A nanobody against a bacterial phospholipid-binding protein

The target is a bacterial phospholipid-binding protein of the PBP family, possibly one domain of a longer chain. The site combines a stretch of strand surface with the neighbouring loops and the N-terminus, and it mixes hydrophobic and charged side chains.

Target sequence: MSLTLLSGVFRHDHHIPAKYTCDGEDTSPPLEWAGIPRGTRSLALVCDDPDAPGGTFHHWAVWDLPPETTFLEEGFSSPGAPGRFPEGTNDFGRPAYGGPCPPGGHGTHHYRFRLLALDVDHLDLPADATVTQVEEAAGGHVLAETELVGHYEREG

Starting nanobody (VHH) sequence: QVKLEESGGGLVQAGGSLRLSCAASGRTFSNLFVGWFRQTPGKERELVAAILRSPRSPHYADSVKGRFTISRDNAKSTVYLQMNSLKPEDTAVYYCAADGGSSFEEYWGPGTQVTVSS

Predicted starting complex, target first:
Amino acid sequence: MSLTLLSGVFRHDHHIPAKYTCDGEDTSPPLEWAGIPRGTRSLALVCDDPDAPGGTFHHWAVWDLPPETTFLEEGFSSPGAPGRFPEGTNDFGRPAYGGPCPPGGHGTHHYRFRLLALDVDHLDLPADATVTQVEEAAGGHVLAETELVGHYEREG
Amino acid sequence: QVKLEESGGGLVQAGGSLRLSCAASGRTFSNLFVGWFRQTPGKERELVAAILRSPRSPHYADSVKGRFTISRDNAKSTVYLQMNSLKPEDTAVYYCAADGGSSFEEYWGPGTQVTVSS
């Protein structure tokens, strides 16, 4: 079974409900996965938007997930509720999930949730690490990666 | 250790229905990712349907949503795939699979052939 990332609230290449965006509760969506390869020592999860006007916008990073972790529940990361695992500073400036919030009238943005299976049990990162720093630290350690893409747009 | 066995495959005319069963022995499905996959010759296995763990809900591939229904009977340690409105492109070997995550082990049944004639 190849590494597979799913959500109970949106399918790959489909609309993300407003609950998980700046137009709703801005809470993290439920995510779960299967097919973690042998040799995995930890997992990292990242979310970004390559369609943002200023270049890729980083929404979320979680790292040092134990390899036995198979899902993150809805609201694992919410405003004012720190997560159980390290979370990176997103491009909104918070160490948490920040949901889709594209400019009004900019059309459909693609939000990439990426799960990385890593061959190390720990990334040596500061508590205020950015999403980009998480990705750079994971580089060279990735045994497998999978992607779940959600869509969102806001009216102008 | 989990052993999976599929049944219910066969030949059916387009527009018809089949119900696949996946029986588990060794332990229940309660803590496992459980899904149905299919494979046509020369292609990789594709996920058709799964029962998610959090929240517990069915998940379907776009190609089968609205036609197929996955369900589970925990008392019988069995997962079902009800396949309605079958099309020739649904012809494949169907596999039941489970993944516990914590063991890094995946379990597959031997597969059951479904053939949909026009």

Numbering runs sequentially along each chain and follows no antibody scheme. All structures here are models, and every effect comes from comparing predicted interfaces, with nothing measured.

In the starting model, the nanobody's CDR2 lies against target L6, P30, E32 and F71, while CDR3 reaches the loops carrying target I36, T40, P67 and E68. Target M1 is surrounded by binder F33, F37, D99, E106 and W108, and binder D62 forms a salt bridge with target R11. Each candidate is compared with the parent sequence, meaning the best design up to that point.

The first candidate, R53S/F104M, is predicted to be harmful. In CDR2, serine keeps the backbone hydrogen bond to target E32 and makes another to that residue, but gives up arginine's salt bridge and its bond to the target W33 backbone. In CDR3, methionine still lies against target I36 and P67 but no longer against T40. Either mutation could be responsible.

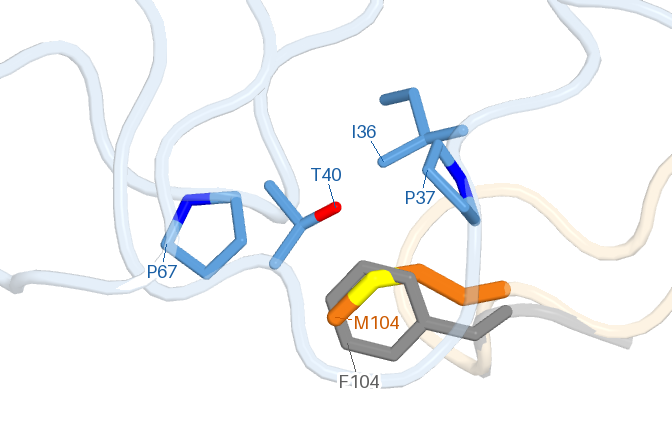
F104M beside target I36, P37, T40 and P67, with the old side chain in gray, the new one in orange and target residues in blue. In every panel, a dashed line is a polar contact in that particular model; the text goes by what most predictions agree on, which may be fewer bonds.

G101L in CDR3 is also predicted to be harmful. The glycine only grazes target P67 and T70, and leucine does no more than brush E68 and T70. The larger side chain finds no real packing, and the loop may miss glycine's conformational freedom.

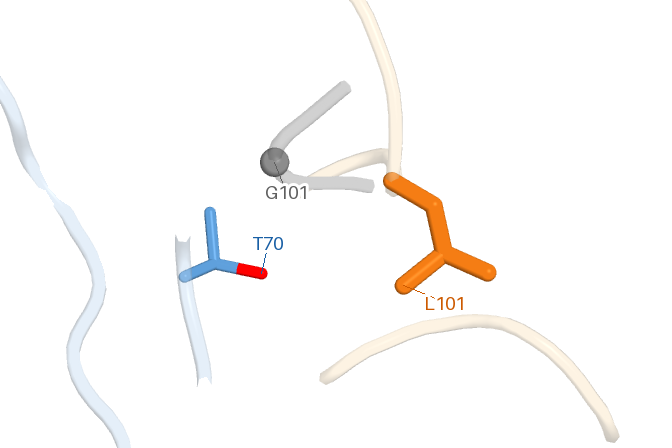
G101L near target T70, with the old binder laid onto the new pose.

A97L, at the base of CDR3, is predicted to be harmless, with no clear change. Leucine packs against target M1, which alanine hardly reaches. However, binder F33 trades M1 for target L6, and binder F104 loses target P67, so the gains and losses may cancel. The parent sequence keeps its alanine.

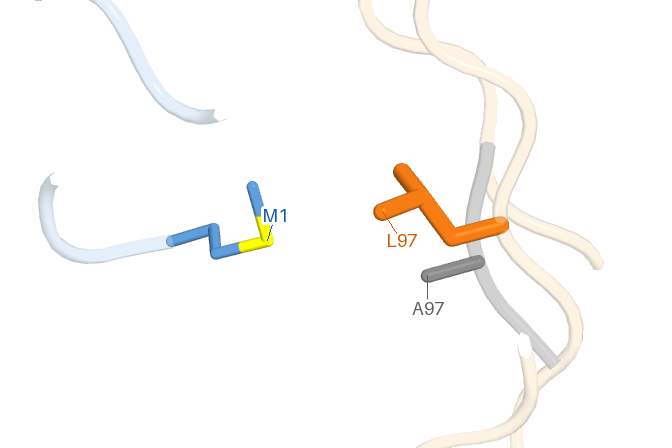
A97L beside target M1.

For L52H, the prediction is very harmful. This CDR2 leucine rests on target L6 and E32, and with histidine the model cannot place the nanobody reliably. A flat, polar ring is probably a poor substitute for a branched hydrocarbon against another leucine.

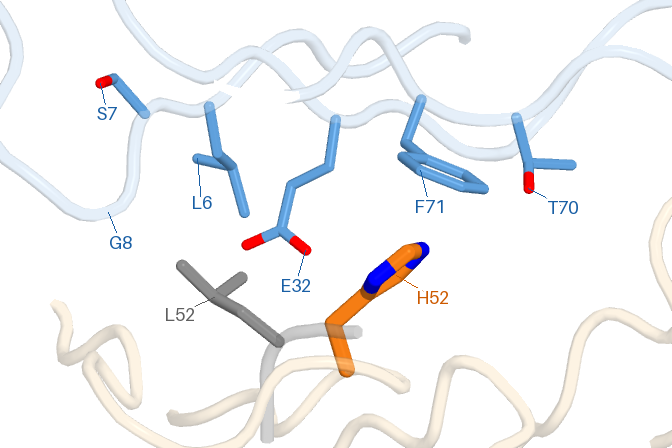
L52H with target L6, S7, G8, E32, T70 and F71.

The pair F33I/P55A is likewise predicted to be very harmful. In the parent sequence, F33 of CDR1 covers target M1 and A34, and P55 of CDR2 sits against target P30. Both mutations remove a ring and shrink a nonpolar surface, and no dependable binding mode remains. This candidate cannot tell us which matters more.

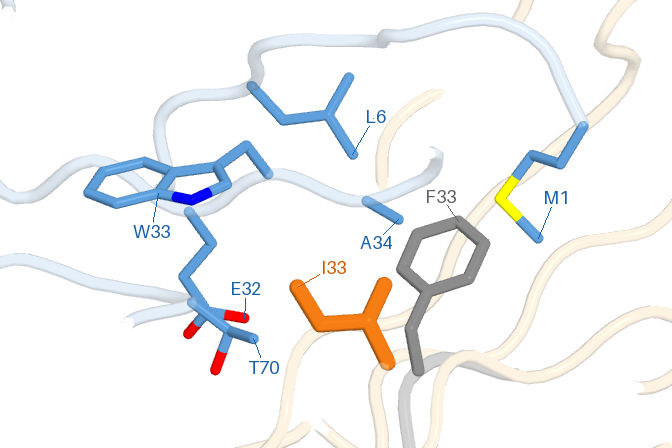
F33I with target M1, L6, E32, W33, A34 and T70.

R53N is predicted to be helpful, and it enters the parent sequence. Asparagine keeps the backbone hydrogen bond to target E32 and makes a second hydrogen bond to it, while the salt bridge and the bond to target W33 disappear. The salt bridge is evidently dispensable, though the contacts do not explain the gain. Serine made the same kinds of bonds earlier, but it came with F104M, so we cannot compare the two directly.

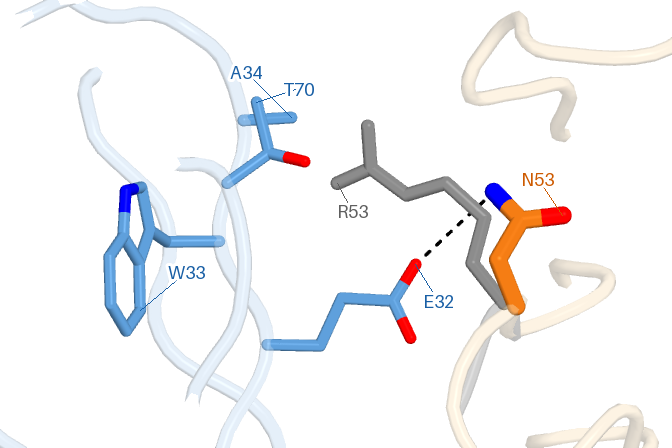
R53N with target E32, W33, A34 and T70.

L52Y is predicted to be very harmful. In place of leucine's packing on target L6 and E32, we get a complex too uncertain to interpret. Since tyrosine and histidine are both polar and aromatic, either polarity or shape could be the difficulty.

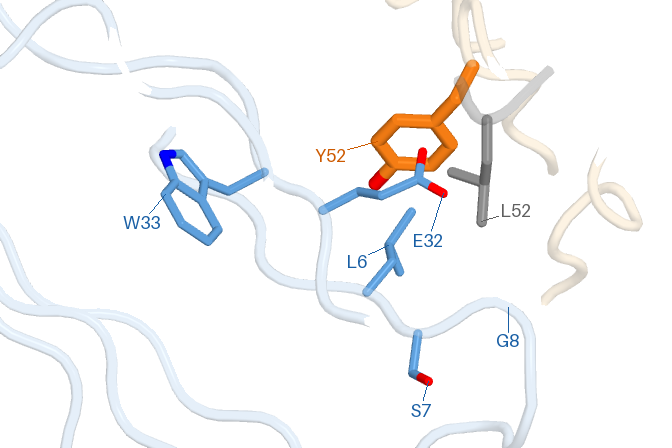
L52Y with target L6, S7, G8, E32 and W33.

L52F, too, is predicted to be very harmful. Phenylalanine retains target L6 and E32 and adds W33, but binder N53 and S54 lose all their hydrogen bonds to E32. Binder H59 makes new bonds to E32 and the target S7 backbone, apparently without compensating. The ring seems to displace CDR2 from the strand. Because even a nonpolar ring fares badly, shape is the likelier common problem at position 52.

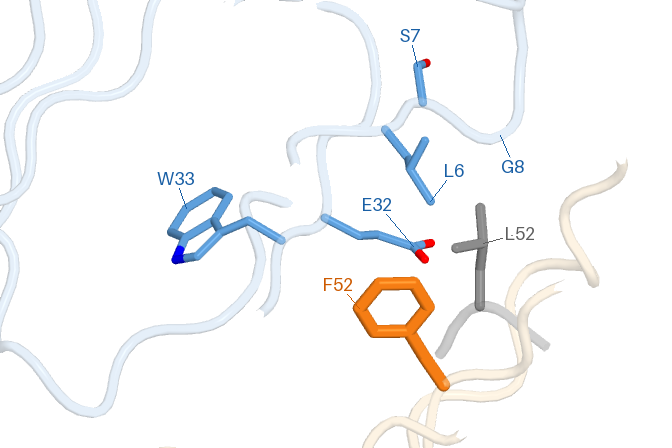
L52F with target L6, S7, G8, E32 and W33.

On its own, F33V is predicted to be very harmful. The phenylalanine spans target M1 and A34, whereas the valine variant has no convincing docked arrangement. Hydrophobicity alone seems insufficient, and the reach and broad face of the ring probably matter. That would also fit the earlier candidate carrying isoleucine.

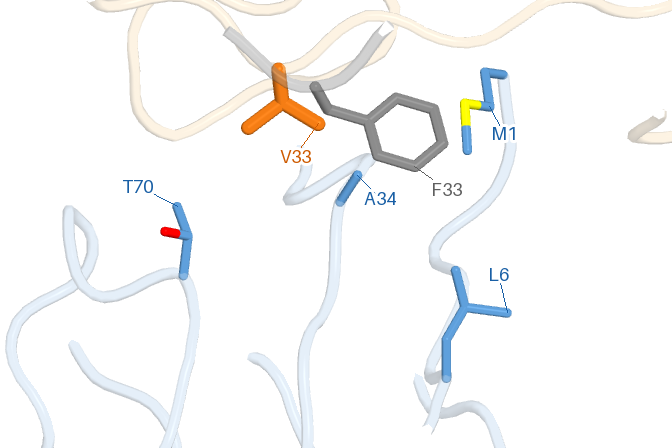
F33V with target M1, L6, A34 and T70.

With D99S in CDR3, the prediction is harmless, neither a gain nor a loss, and the parent sequence stands. Serine stays against target M1 but gives up aspartate's contact with A34 and its hydrogen bond to the G35 backbone. Binder S102 also leaves target E68. These contacts appear to contribute little on balance.

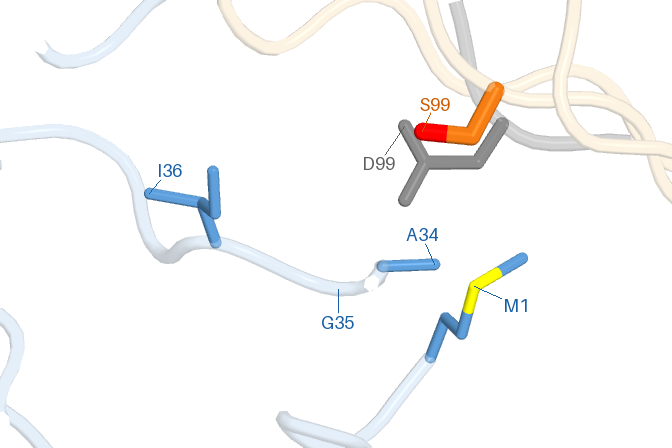
D99S with target M1, A34, G35 and I36.

F33W/F104Y is predicted to be very harmful. Tryptophan enlarges the ring that lies on target M1 and A34, and tyrosine adds a hydroxyl to the ring that, in the current parent sequence, touches target I36, R38, T40 and P67. The model finds no trustworthy placement. The sensitivity of position 33 makes tryptophan a suspect, but the two effects are not separated.

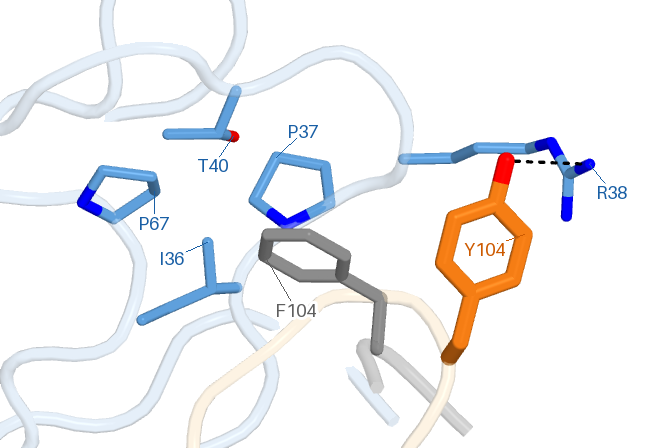
F104Y with target I36, P37, R38, T40 and P67.

A97W is predicted to be very harmful as well. Alanine sits just within reach of target M1, and with tryptophan the docking becomes uncertain. As leucine was tolerated, the space here probably accepts a medium side chain but not a rigid double ring.

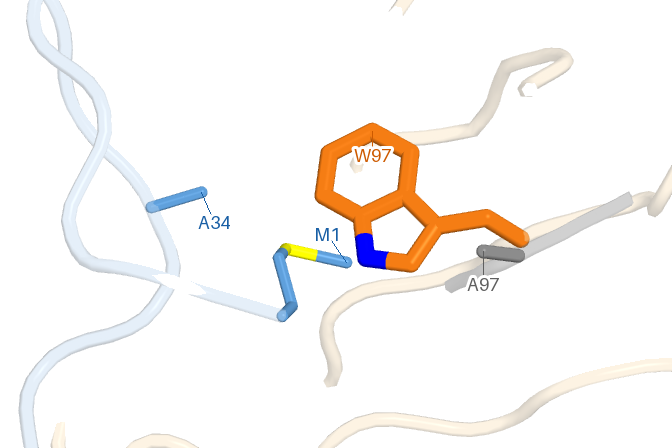
A97W near target M1 and A34, with the variant laid onto the earlier design's pose.

The CDR3 mutation S102V is predicted to be harmless, leaving things about level, and is not kept. Valine retains serine's contact with target E68 and extends to I36 and P67, while binder F104 loses target R38. As with A97L, extra hydrophobic contact at one position comes with a loss at another.

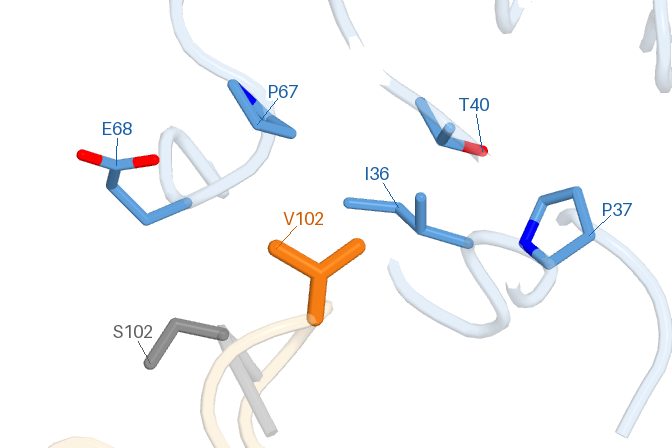
S102V with target I36, P37, T40, P67 and E68.

P55D is predicted to be very harmful. Proline packs against target P30, whereas aspartate makes no persistent contact with the target. Nearby, binder N53 loses a hydrogen bond to target E32 as S54 gains one, and binder H59 picks up target R11. The likely costs are the lost ring packing and a less constrained CDR2 turn, perhaps compounded by a negative charge near E32.

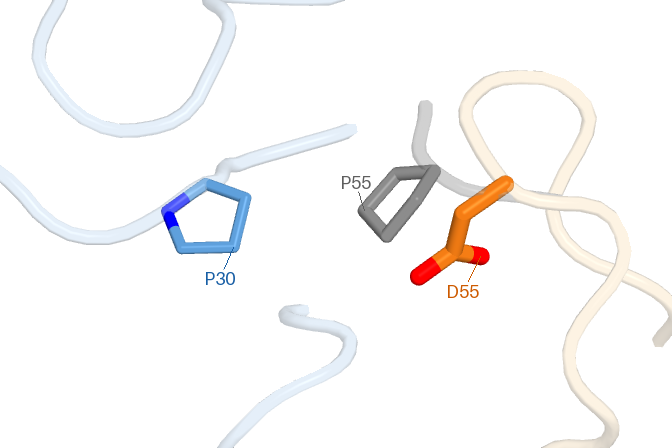
P55D near target P30.

F104D is predicted to be helpful and joins R53N in the parent sequence. It exchanges phenylalanine's packing on target I36, R38, T40 and P67 for a salt bridge with R38, and binder S102 loses target E68. Pairing with the arginine appears to be worth more here than a large hydrophobic side chain, even one that touches more of the target.

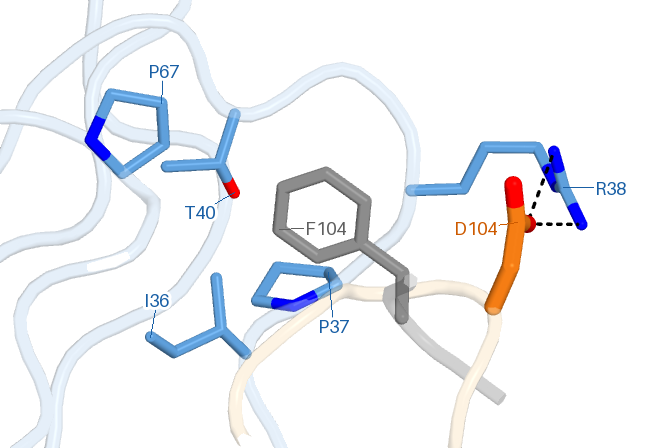
F104D with target I36, P37, R38, T40 and P67.

The combination L32Q/D104F is predicted to be harmful. Binder position 32, in CDR1, has no lasting target contact as either leucine or glutamine. The restored phenylalanine lies on target I36 and P67, but the salt bridge to R38 is gone. This agrees with the preference for aspartate just seen, although an indirect effect of L32Q cannot be excluded.

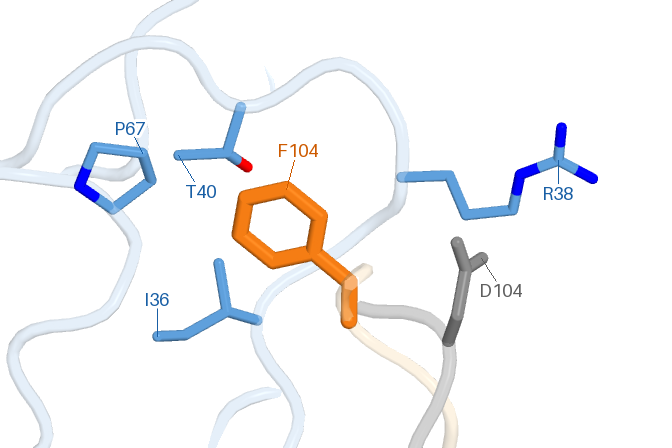
D104F with target I36, R38, T40 and P67.

S103P/E106T, both in CDR3, is predicted to be helpful and is carried forward. Where serine touched target R38, proline packs on I36, T40 and P67, the patch that F104 once covered. Binder D104 gains a backbone-to-backbone hydrogen bond with target I36. Threonine stays against target M1 but lacks glutamate's bond to its backbone, and binder D99 also loses M1. Proline plausibly fills the patch and steadies the loop, but neither mutation was tried alone, so the credit belongs to the pair.

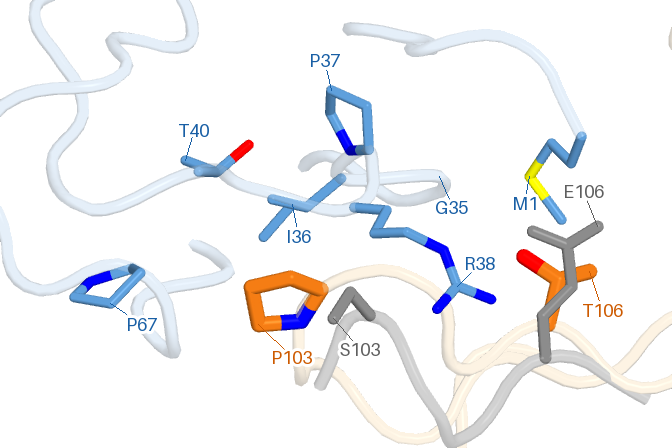
S103P/E106T with target M1, G35, I36, P37, R38, T40 and P67.

The best design overall is therefore R53N/S103P/F104D/E106T. It is predicted to be far better than the starting nanobody, and its interface is modelled with confidence.

Final sequence: QVKLEESGGGLVQAGGSLRLSCAASGRTFSNLFVGWFRQTPGKERELVAAILNSPRSPHYADSVKGRFTISRDNAKSTVYLQMNSLKPEDTAVYYCAADGGSPDETYWGPGTQVTVSS

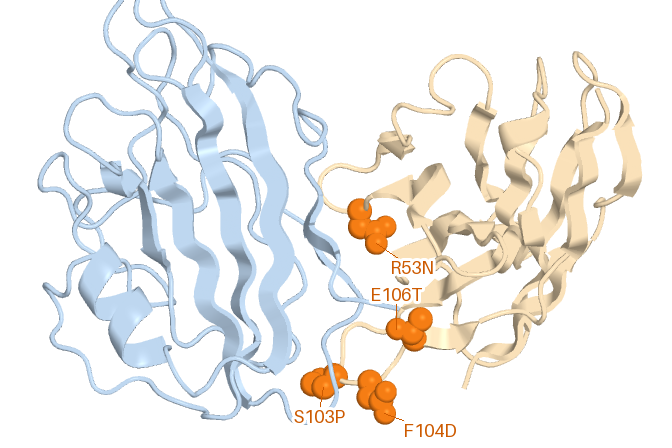
The whole final complex, with the target in pale blue, the binder in pale orange and the side chains that differ from the start as orange spheres.

For this target, the predictions favor a closely fitted hydrophobic contact in CDR1 and CDR2: phenylalanine at binder position 33 over target M1 and A34, leucine at 52 against target L6 and E32, and proline at 55 on target P30. Binder positions 53 and 54 should keep their backbone hydrogen bonds to target E32, with asparagine preferred to arginine at 53. The framework contacts of F37 and W108 with target M1, L47 with target L6 and D62 with target R11 persist in the final model, but were never tested by mutation.

In CDR3, the predictions favor aspartate at 104 to pair with target R38, along with proline at 103 on target I36, T40 and P67, tested only in company with threonine at 106. Leucine at 97, serine at 99 and valine at 102 are tolerated without benefit. The changes to avoid are aromatic rings at 52, a small aliphatic side chain at 33, aspartate at 55, tryptophan at 97 and leucine in place of G101.